Candidate Substitutions in a Helical Minibinder Against a Bacterial ATPase

The binder covered a polar, tyrosine-rich surface of the target, a bacterial ATPase or one domain of it. Loops formed much of this surface, strands and a short helical stretch the rest, and it offered both acidic and arginine side chains. Structures and binding effects alike were computed, not measured, and may be mistaken.

Target sequence: MEKYKERKWSGEKGKKFGKVDDPYLPWGGRQAIAICTTCKAIYQNKRWFFDEELYRRHFQEETTNRVTCPGCQKVQDHYYEGVLTLEGAFLAEHKDEILMLLNREAERVATKSPLDRVIQIIPEDGDRLIVETTTEKLAQRLGKAVYRAYKGDLDFRWSHMNKFVRVYWSR

Starting binder, 68 residues: QQGERRSKIRRMSRRIVRKLILLIEDFEYALERAGRRGISRSTLRSLIKRLIELIKEIIKFIRFLRQQ

Backbone model:
Amino acid sequence: MEKYKERKWSGEKGKKFGKVDDPYLPWGGRQAIAICTTCKAIYQNKRWFFDEELYRRHFQEETTNRVTCPGCQKVQDHYYEGVLTLEGAFLAEHKDEILMLLNREAERVATKSPLDRVIQIIPEDGDRLIVETTTEKLAQRLGKAVYRAYKGDLDFRWSHMNKFVRVYWSR
Amino acid sequence: QQGERRSKIRRMSRRIVRKLILLIEDFEYALERAGRRGISRSTLRSLIKRLIELIKEIIKFIRFLRQQ
């Protein structure tokens, strides 16, 4: 049974996080098919996805748009939509285990979802890890995975004016 | 060429403004949590580091705007 607190930054409950000011949306012509030359994701029908055989077919077509997908571009530009902060004495003692869990969960998501990426993990002061993610969903997922495995205290805060979530975990 | 430059300006400026807003929110949150005990040294160090990195990003943006 999971227990955690959710906090909203703004006064209004349920304020929706719009994509209106996302400078990475959407790439290219809306009807065009594109492939990402970095991670091999495919853009079709206004979605990015993985399909190895379809990628190979499009790669052979000279007319296919070849771009850097929003996920790879956000990684390159360090544009995060989520931050998970892990801290505490338990973290300091079990850092390697927690890093392994974070990396496994992030890899599992990345192989299925081209735009959900960990940008970097920054260790601070021996007892803190900062995990930056391209999407809000991934930060939340990673925080919940750590909470499921190790319990502790889990807290969420959403930005009022931006599509951005802060996930805090401590033990 | 002009479209690409305009797009890069938009991305860089939006990133800087966004980071500033997020930093302000984090300062406000840190003050809210601090109460009478004050902001922890590690939290303050992290906030200051982020401010310095943002200043560097602004300088890089200004240099880019001055280029042709």
């Amino acid at each position: 049974m999971e227990k955690y607190k959710e906090r909203k930054w703004s006064g209004e409950k349920g304020k929706k996080f719009g994509k209106v000011d996302d400078p990475y949306l959407p790439w290219g012509g809306r009807q065009a098919i594109a492939i990402c030359t970095t991670c091999k994701a495919i853009y079709q029908n206004k979605r990015w996805f993985f399909d190895e055989e379809l990628y190979r077919r499009h790669f052979q077509e000279e007319t296919t748009n070849r771009v850097t997908c929003p996920g790879c571009q956000k990684v390159q530009d360090h544009y995060y939509e989520g931050v998970l902060t892990l801290e505490g004495a338990f973290l300091a003692e079990h850092k390697d285990e927690i890093l392994m869990l974070l990396n496994r969960e992030a890899e599992r998501v990345a192989t299925k979802s081209p735009l959900d990426r960990v940008i970097q993990i920054i260790p601070e002061d021996g007892d803190r890890l900062i995990v930056e993610t391209t999407t809000e969903k991934l930060a939340q997922r990673l925080g919940k995975a750590v909470y499921r495995a190790y319990k502790g205290d889990l807290d969420f805060r959403w930005s009022h004016m931006n599509k951005f979530v802060r996930v805090y975990w401590s033990r | 060429q002009q479209g690409e430059r305009r797009s890069k300006i938009r991305r860089m400026s939006r990133r800087i403004v966004r980071k500033l807003i997020l930093l302000i929110e984090d300062f406000e949150y840190a003050l809210e949590r601090a109460g009478r005990r004050g902001i922890s040294r590690s939290t303050l160090r992290s906030l200051i580091k982020r401010l310095i990195e943002l200043i560097k990003e602004i300088i890089k943006f200004i240099r880019f705007l001055r280029q042709q």

In the starting model, binder helix 1 supplied most contacts. Its Arg14 and Arg15 met target Asp21 and Asp77, Arg18 lay against target Tyr79 and Asn162, and Leu22 packed on target Phe164. Further along, binder Glu25 and Asp26 paired with target Arg166, and Glu32 with target Arg157. From helix 2, binder Ser42 and Arg45 reached target Arg128 and Asp125.

1. The first candidate combined Arg18His, Ile21Pro and Glu25Pro, all in helix 1. Arg18 had packed on target Tyr79 and Asn162 and hydrogen-bonded to the backbone of Tyr80 and Lys163; Ile21 had only grazed Asn162; Glu25 had bonded to Ser159 and Arg166. The candidate was a poorer predicted binder, and the starting design was retained. No reliable placement on the target emerged, perhaps because proline disrupts helices.

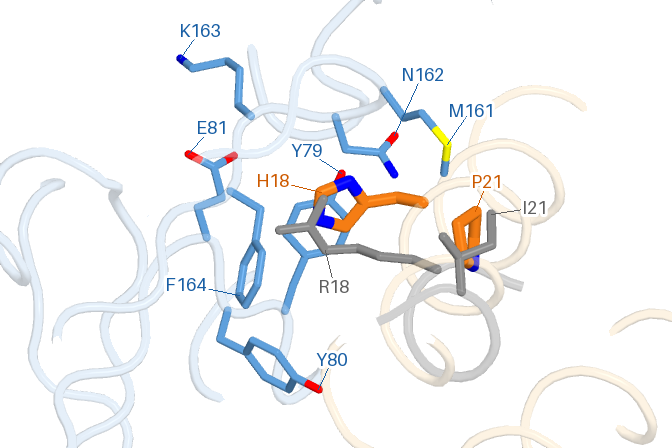
Binder substitutions Arg18His and Ile21Pro near target Tyr79, Asn162 and Phe164, with old side chains gray, new ones orange and target residues blue. Throughout, dashed lines are the polar contacts of just the one model drawn; the discussion ignores those that don't recur across predictions.

2. Arg15Glu and Arg18Ser came next. Arg15 had formed a salt bridge with target Asp77 and packed on Tyr79, while Arg18 had made the contacts described above. This candidate ranked worse in the predictions, leaving the starting design in place. Its binding position was again uncertain; glutamate would probably have been repelled by the acidic Asp77.

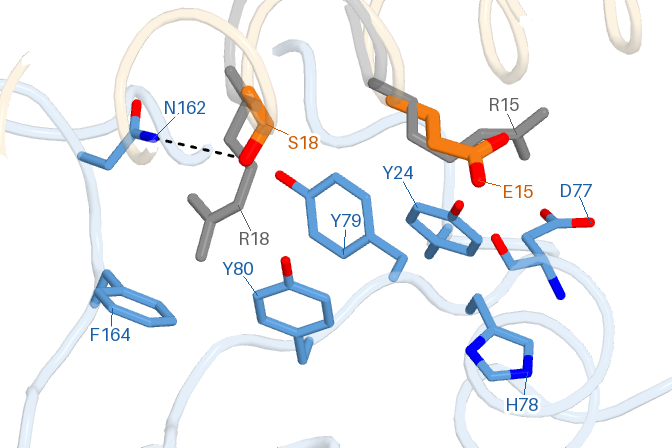
Binder substitutions Arg15Glu and Arg18Ser near target Asp77, Tyr79 and Tyr80.

3. The next candidate carried Arg11Asn and Arg18Asn. Arg11 had made only slight contact with target Pro23, Tyr24, Gln73 and Asp77; Arg18 was the more engaged residue. The pair made a poorer predicted binder and was not carried forward. The complex was not placed with confidence, so the model could not separate the effects, although both substitutions removed positive charge near an acidic surface.

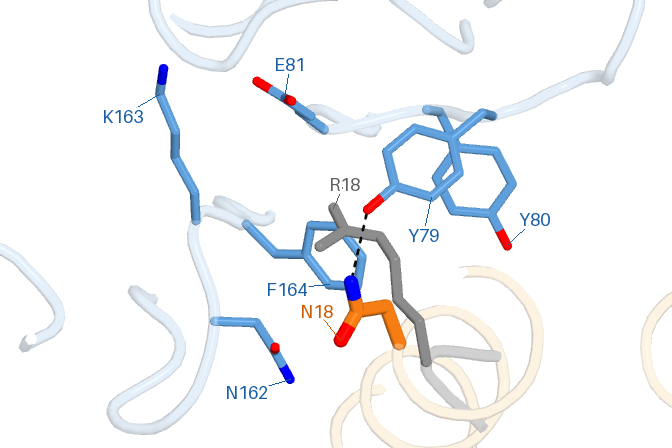
Binder substitution Arg18Asn near target Tyr79, Tyr80 and Asn162.

4. Arg14Lys, Leu22Ile and Lys49Arg were then combined. Arg14 had contacted target Asp21, Leu22 had packed on Phe164, and Lys49, in helix 2, had no steady partner. The candidate ranked better by prediction and became the best design so far. Lys14 now packed on target Pro23, Ile22 kept the Phe164 contact, and Arg49 formed a salt bridge with Glu124. That added charge pair may have helped, but the three effects were not isolated.

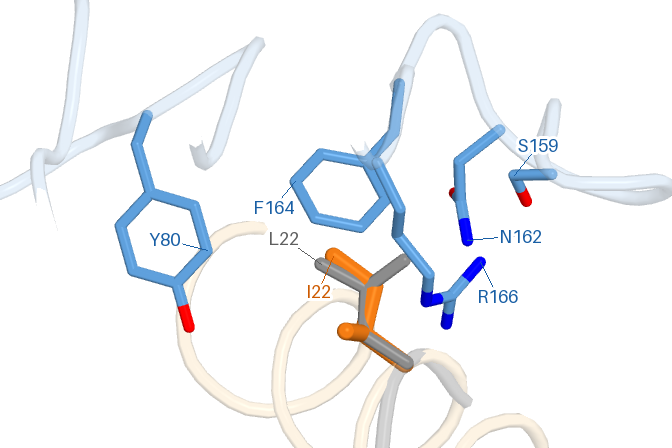
Binder substitution Leu22Ile near target Tyr80, Phe164 and Arg166.

5. Onto that design went Arg18Asn, Tyr29Ile and Glu53Asn. Arg18 still contacted target Tyr79, Tyr80, Asn162 and Lys163; Tyr29 packed on Arg157; Glu53 touched nothing steadily. The result was a better predicted binder, and all three substitutions were kept. Asn18 packed on Tyr79 and hydrogen-bonded to Asn162 and the Tyr80 backbone, while Ile29 packed on Arg157 and Arg166. Asparagine's small polar side chain apparently suited this site here, despite the poorer result alongside Arg11Asn.

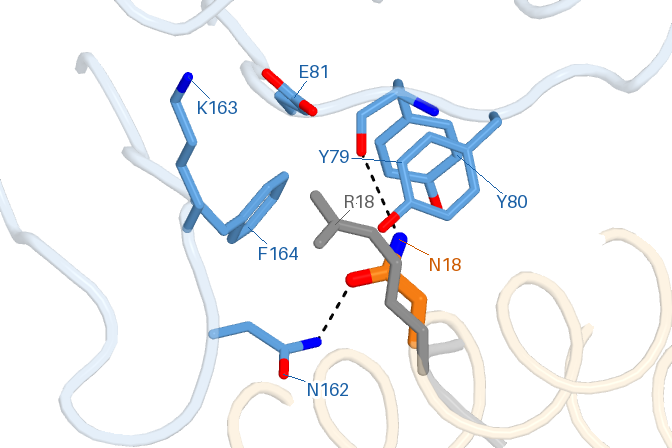
Binder substitution Arg18Asn near target Tyr79, Tyr80 and Asn162.

6. Asp26Glu, Ser42Ala and Lys56Arg followed. Asp26 had a salt bridge with target Arg166, Ser42 a hydrogen bond to Asp125, and Lys56 no steady contact. Predicted binding was poorer, and the best design so far stood. Glu26 preserved its salt bridge, whereas Ala42 lost the hydrogen bond because its side chain is nonpolar. That loss may have contributed, but the combination leaves the cause open.

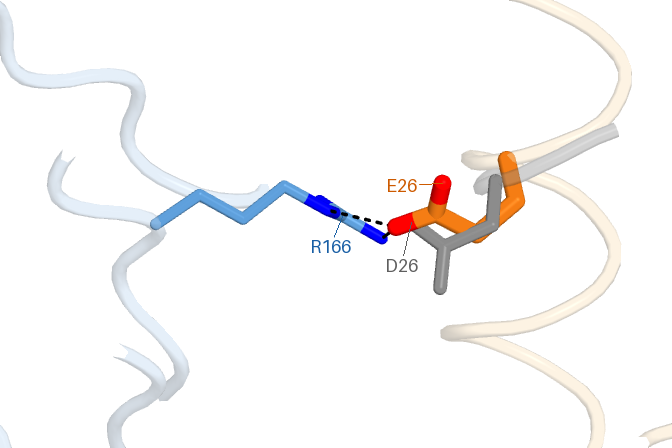
Binder substitution Asp26Glu near target Arg166.

7. Another candidate joined Gly3Glu and Glu4Lys to Ser42Ala. The first two positions had no steady target contacts; Ser42 again supplied the hydrogen bond to target Asp125. In predicted binding the candidate was level with the best design so far, which was retained. Ala42 lost its contact and the new residues near the terminus gained none. The hydrogen bond therefore seemed dispensable in this combination, unless the other substitutions compensated.

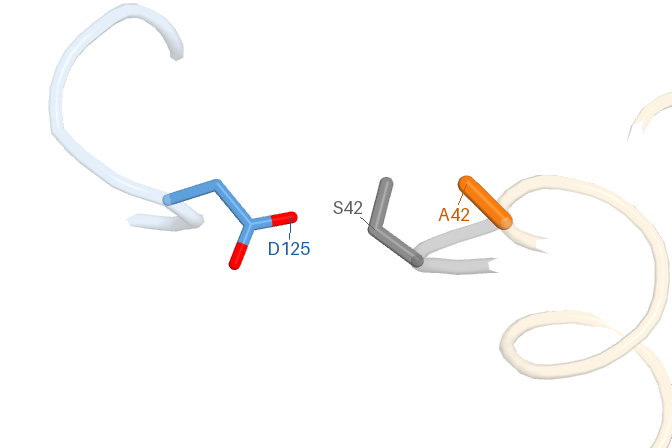
Binder substitution Ser42Ala near target Asp125.

8. Arg10Lys and Arg15Thr altered two residues of helix 1. Arg10 had packed on target Pro23, and Arg15 on Asp77 and Tyr79, with a hydrogen bond to the Asp77 backbone. The pair ranked better as a predicted binder and was carried forward. Lys10 gained a salt bridge with Asp21, Thr15 hydrogen-bonded to Tyr24 while still packing on Tyr79, and the unchanged Lys19 now packed on His78. The new charge pair and polar contact may have outweighed what was lost at Asp77.

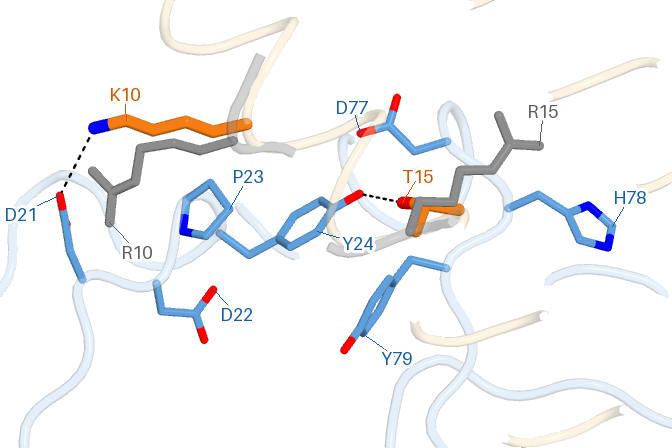
Binder substitutions Arg10Lys and Arg15Thr near target Asp21, Tyr24, Asp77 and Tyr79.

9. Ile22Glu was paired with Glu25Asp. Ile22 had packed on target Tyr80 and Phe164; Glu25 had contacted Ser159 and formed a salt bridge with Arg166. This was a far poorer predicted binder, and neither substitution was kept. Glu22 still touched both aromatic residues and hydrogen-bonded to Tyr80, while Asp25 kept the salt bridge but lost Ser159. A charged side chain against Phe164 was probably unfavorable, even with contacts preserved.

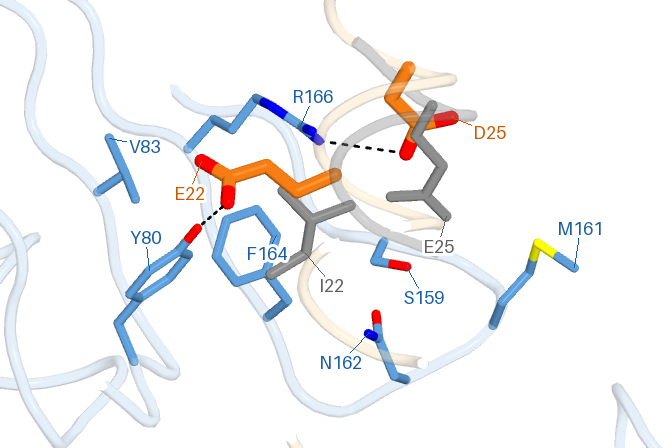
Binder substitutions Ile22Glu and Glu25Asp near target Tyr80, Ser159, Phe164 and Arg166.

10. Ile22Ser, Arg33Gln and Ser46Thr formed the next candidate. Besides Ile22's contacts with Tyr80 and Phe164, Arg33 had packed on target Tyr168 while lying close to the like-charged Arg157, and Ser46 had hydrogen-bonded to Glu124. It ranked far worse in predicted binding, so the best design so far was unchanged. Ser22 lost Tyr80, Gln33 lost its contacts, and Thr46 only brushed Glu124. Serine's small, polar side chain likely left less hydrophobic packing, though the other losses may also have mattered.

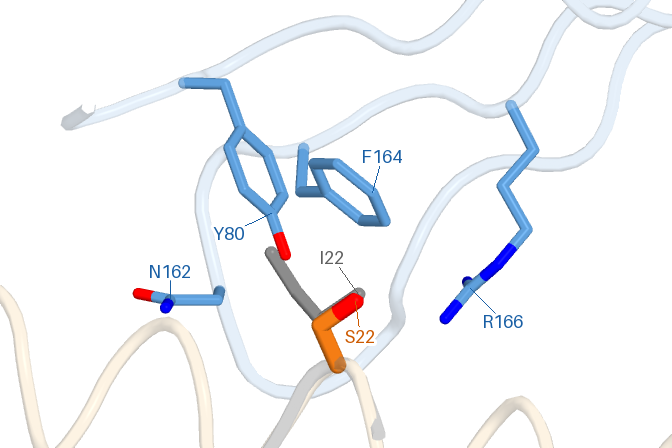
Binder substitution Ile22Ser near target Tyr80, Phe164 and Arg166.

11. Asn18Leu, Ile29Val and Ser46Lys were introduced together. Asn18 had hydrogen-bonded to target Asn162 and the Tyr80 backbone, Ile29 had packed on Arg157 and Arg166, and Ser46 had bonded to Glu124. The candidate was a far poorer predicted binder and was set aside. Leu18 packed on Tyr79 and Asn162 but could not replace the hydrogen bonds; Val29 made little contact. Lys46 gained salt bridges with Glu124 and Asp125, yet sat near Arg128. Lost polar contacts at position 18 may have contributed.

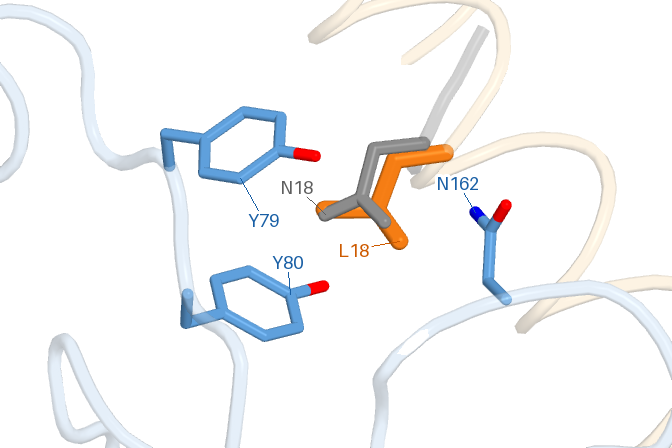
Binder substitution Asn18Leu near target Tyr79, Tyr80 and Asn162.

12. Arg11Gln accompanied Thr15Arg. Arg11 had packed on target Pro23, Tyr24 and Gln73 and paired with Asp77; Thr15 had hydrogen-bonded to Tyr24 and packed on Tyr79. Predicted binding fell far below that of the best design so far, which remained in place. Gln11 bonded to Gln73 and the Pro23 backbone, while Arg15 took over the Asp77 salt bridge. Binder Lys10 and Lys14 lost packing nearby, so relocating the charge pair perhaps did not offset the wider disturbance.

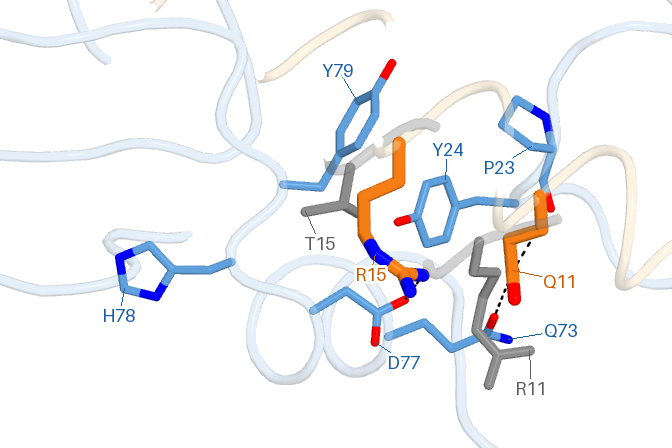
Binder substitutions Arg11Gln and Thr15Arg near target Pro23, Tyr24, Gln73, Asp77 and Tyr79.

13. Glu25Arg, Asp26Gly and Ser42Phe changed both helices. Glu25 and Asp26 had formed salt bridges with target Arg166, and Ser42 had hydrogen-bonded to Asp125 and Arg128. The trio made a far poorer predicted binder and was discarded. The binder adopted a different pose, with Arg25 against Tyr80 and Phe164 and Phe42 against Ile122 and Glu124. Removing two negative charges opposite Arg166 probably weakened the original arrangement.

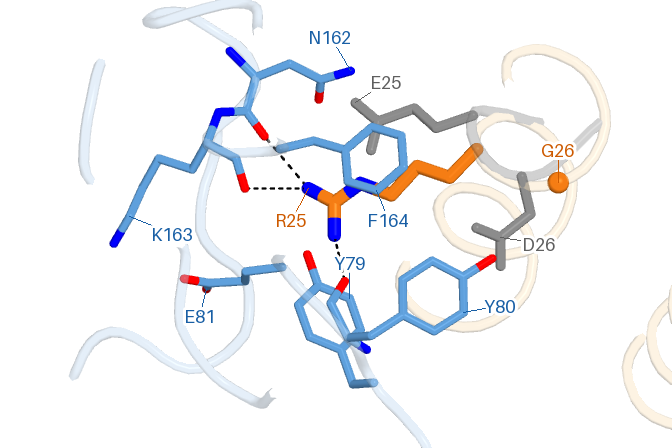
Binder substitutions Glu25Arg and Asp26Gly near target Tyr80, Asn162 and Phe164, with the old binder laid onto the new pose.

14. In the following candidate, Lys14Arg, Lys19Ala and Arg49Glu were combined. Lys14 had packed on target Pro23, Tyr24 and Tyr79, Lys19 on His78 and Tyr80, and Arg49 had paired with Glu124. Predicted binding was essentially unchanged, and the best design so far was retained. Arg14 kept Pro23 and Tyr79, but Ala19 and Glu49 made no steady contacts. The contacts do not explain why these losses carried no net cost.

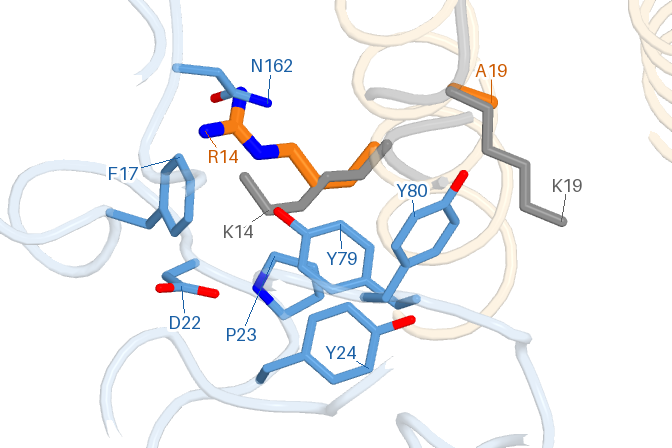
Binder substitutions Lys14Arg and Lys19Ala near target Pro23, Tyr24, Tyr79 and Tyr80.

15. Lys19Gly, Ile21Val and Arg33Tyr were considered next. Lys19 had packed on target His78 and Tyr80, Ile21 on Met161 and Asn162, and Arg33 on Tyr168. The candidate ranked worse as a predicted binder, and its substitutions were dropped. Val21 retained its contacts, Gly19 had none, and Tyr33 barely met Arg157. Glycine's flexibility within the helix may have added to the lost packing.

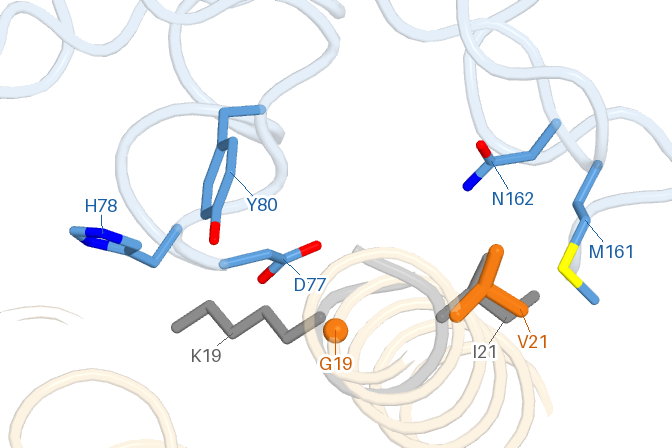
Binder substitutions Lys19Gly and Ile21Val near target His78, Tyr80, Met161 and Asn162.

16. Ile21Lys, Glu25Asp and Arg33Pro made up another candidate. Ile21 had packed on target Met161 and Asn162, Glu25 had contacted Ser159 and Arg166, and Arg33 had packed on Tyr168. It was a poorer predicted binder, so the best design so far was kept. Lys21 added a hydrogen bond to the Met161 backbone, but Asp25 lost Ser159 and Pro33 lost its contacts. Proline may again have disturbed the helix.

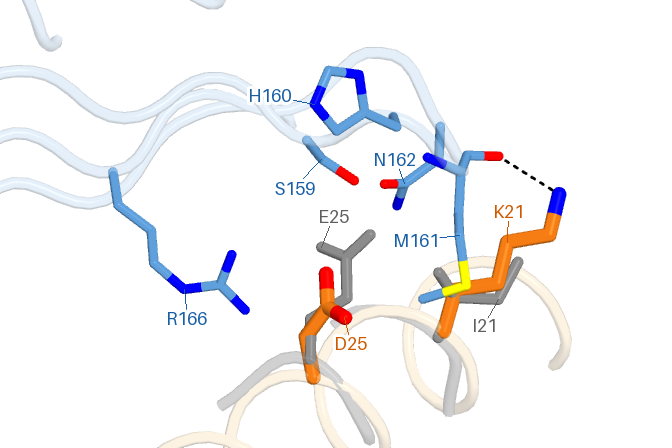
Binder substitutions Ile21Lys and Glu25Asp near target Ser159, Met161, Asn162 and Arg166.

The overall best was therefore the design from the eighth candidate, predicted to bind far better than the starting design.

Final binder: QQGERRSKIKRMSKTIVNKLIILIEDFEIALERAGRRGISRSTLRSLIRRLINLIKEIIKFIRFLRQQ

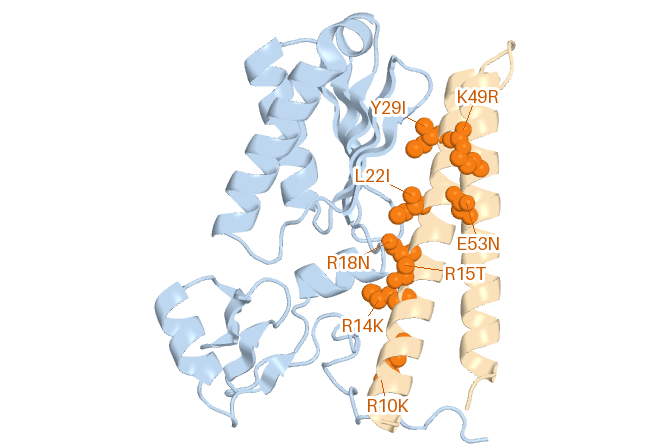
The whole final complex, with the target pale blue, the binder pale orange and side chains that differ from the start shown as orange spheres.

Taken together, the predictions favored a binder whose first helix matched three neighboring environments. Near target Asp21, Tyr24 and Asp77, Lys10 and Arg11 supplied positive charge, while Thr15 offered a small polar contact; Lys14 tolerated arginine in a combined change. At the center, Asn18 suited the polar surroundings of Tyr80 and Asn162, though its benefit depended on the accompanying substitutions or background. Ile22 provided hydrophobic packing against Tyr80 and Phe164, and both polar replacements there occurred in far poorer candidates. Toward target Arg157 and Arg166, acidic Glu25, Asp26 and Glu32 formed the charge pairs, with Ile29 packing alongside.

Helix 2 gave supporting contacts to target Glu124, Asp125 and Arg128, but losing those of Ser42 or Arg49 was tolerated in some combinations. The predictions advise against proline within helix 1, polar or charged residues at position 22, and loss of the acidic pair facing Arg166. These remain cautious lessons, because every candidate combined substitutions and no single effect was isolated.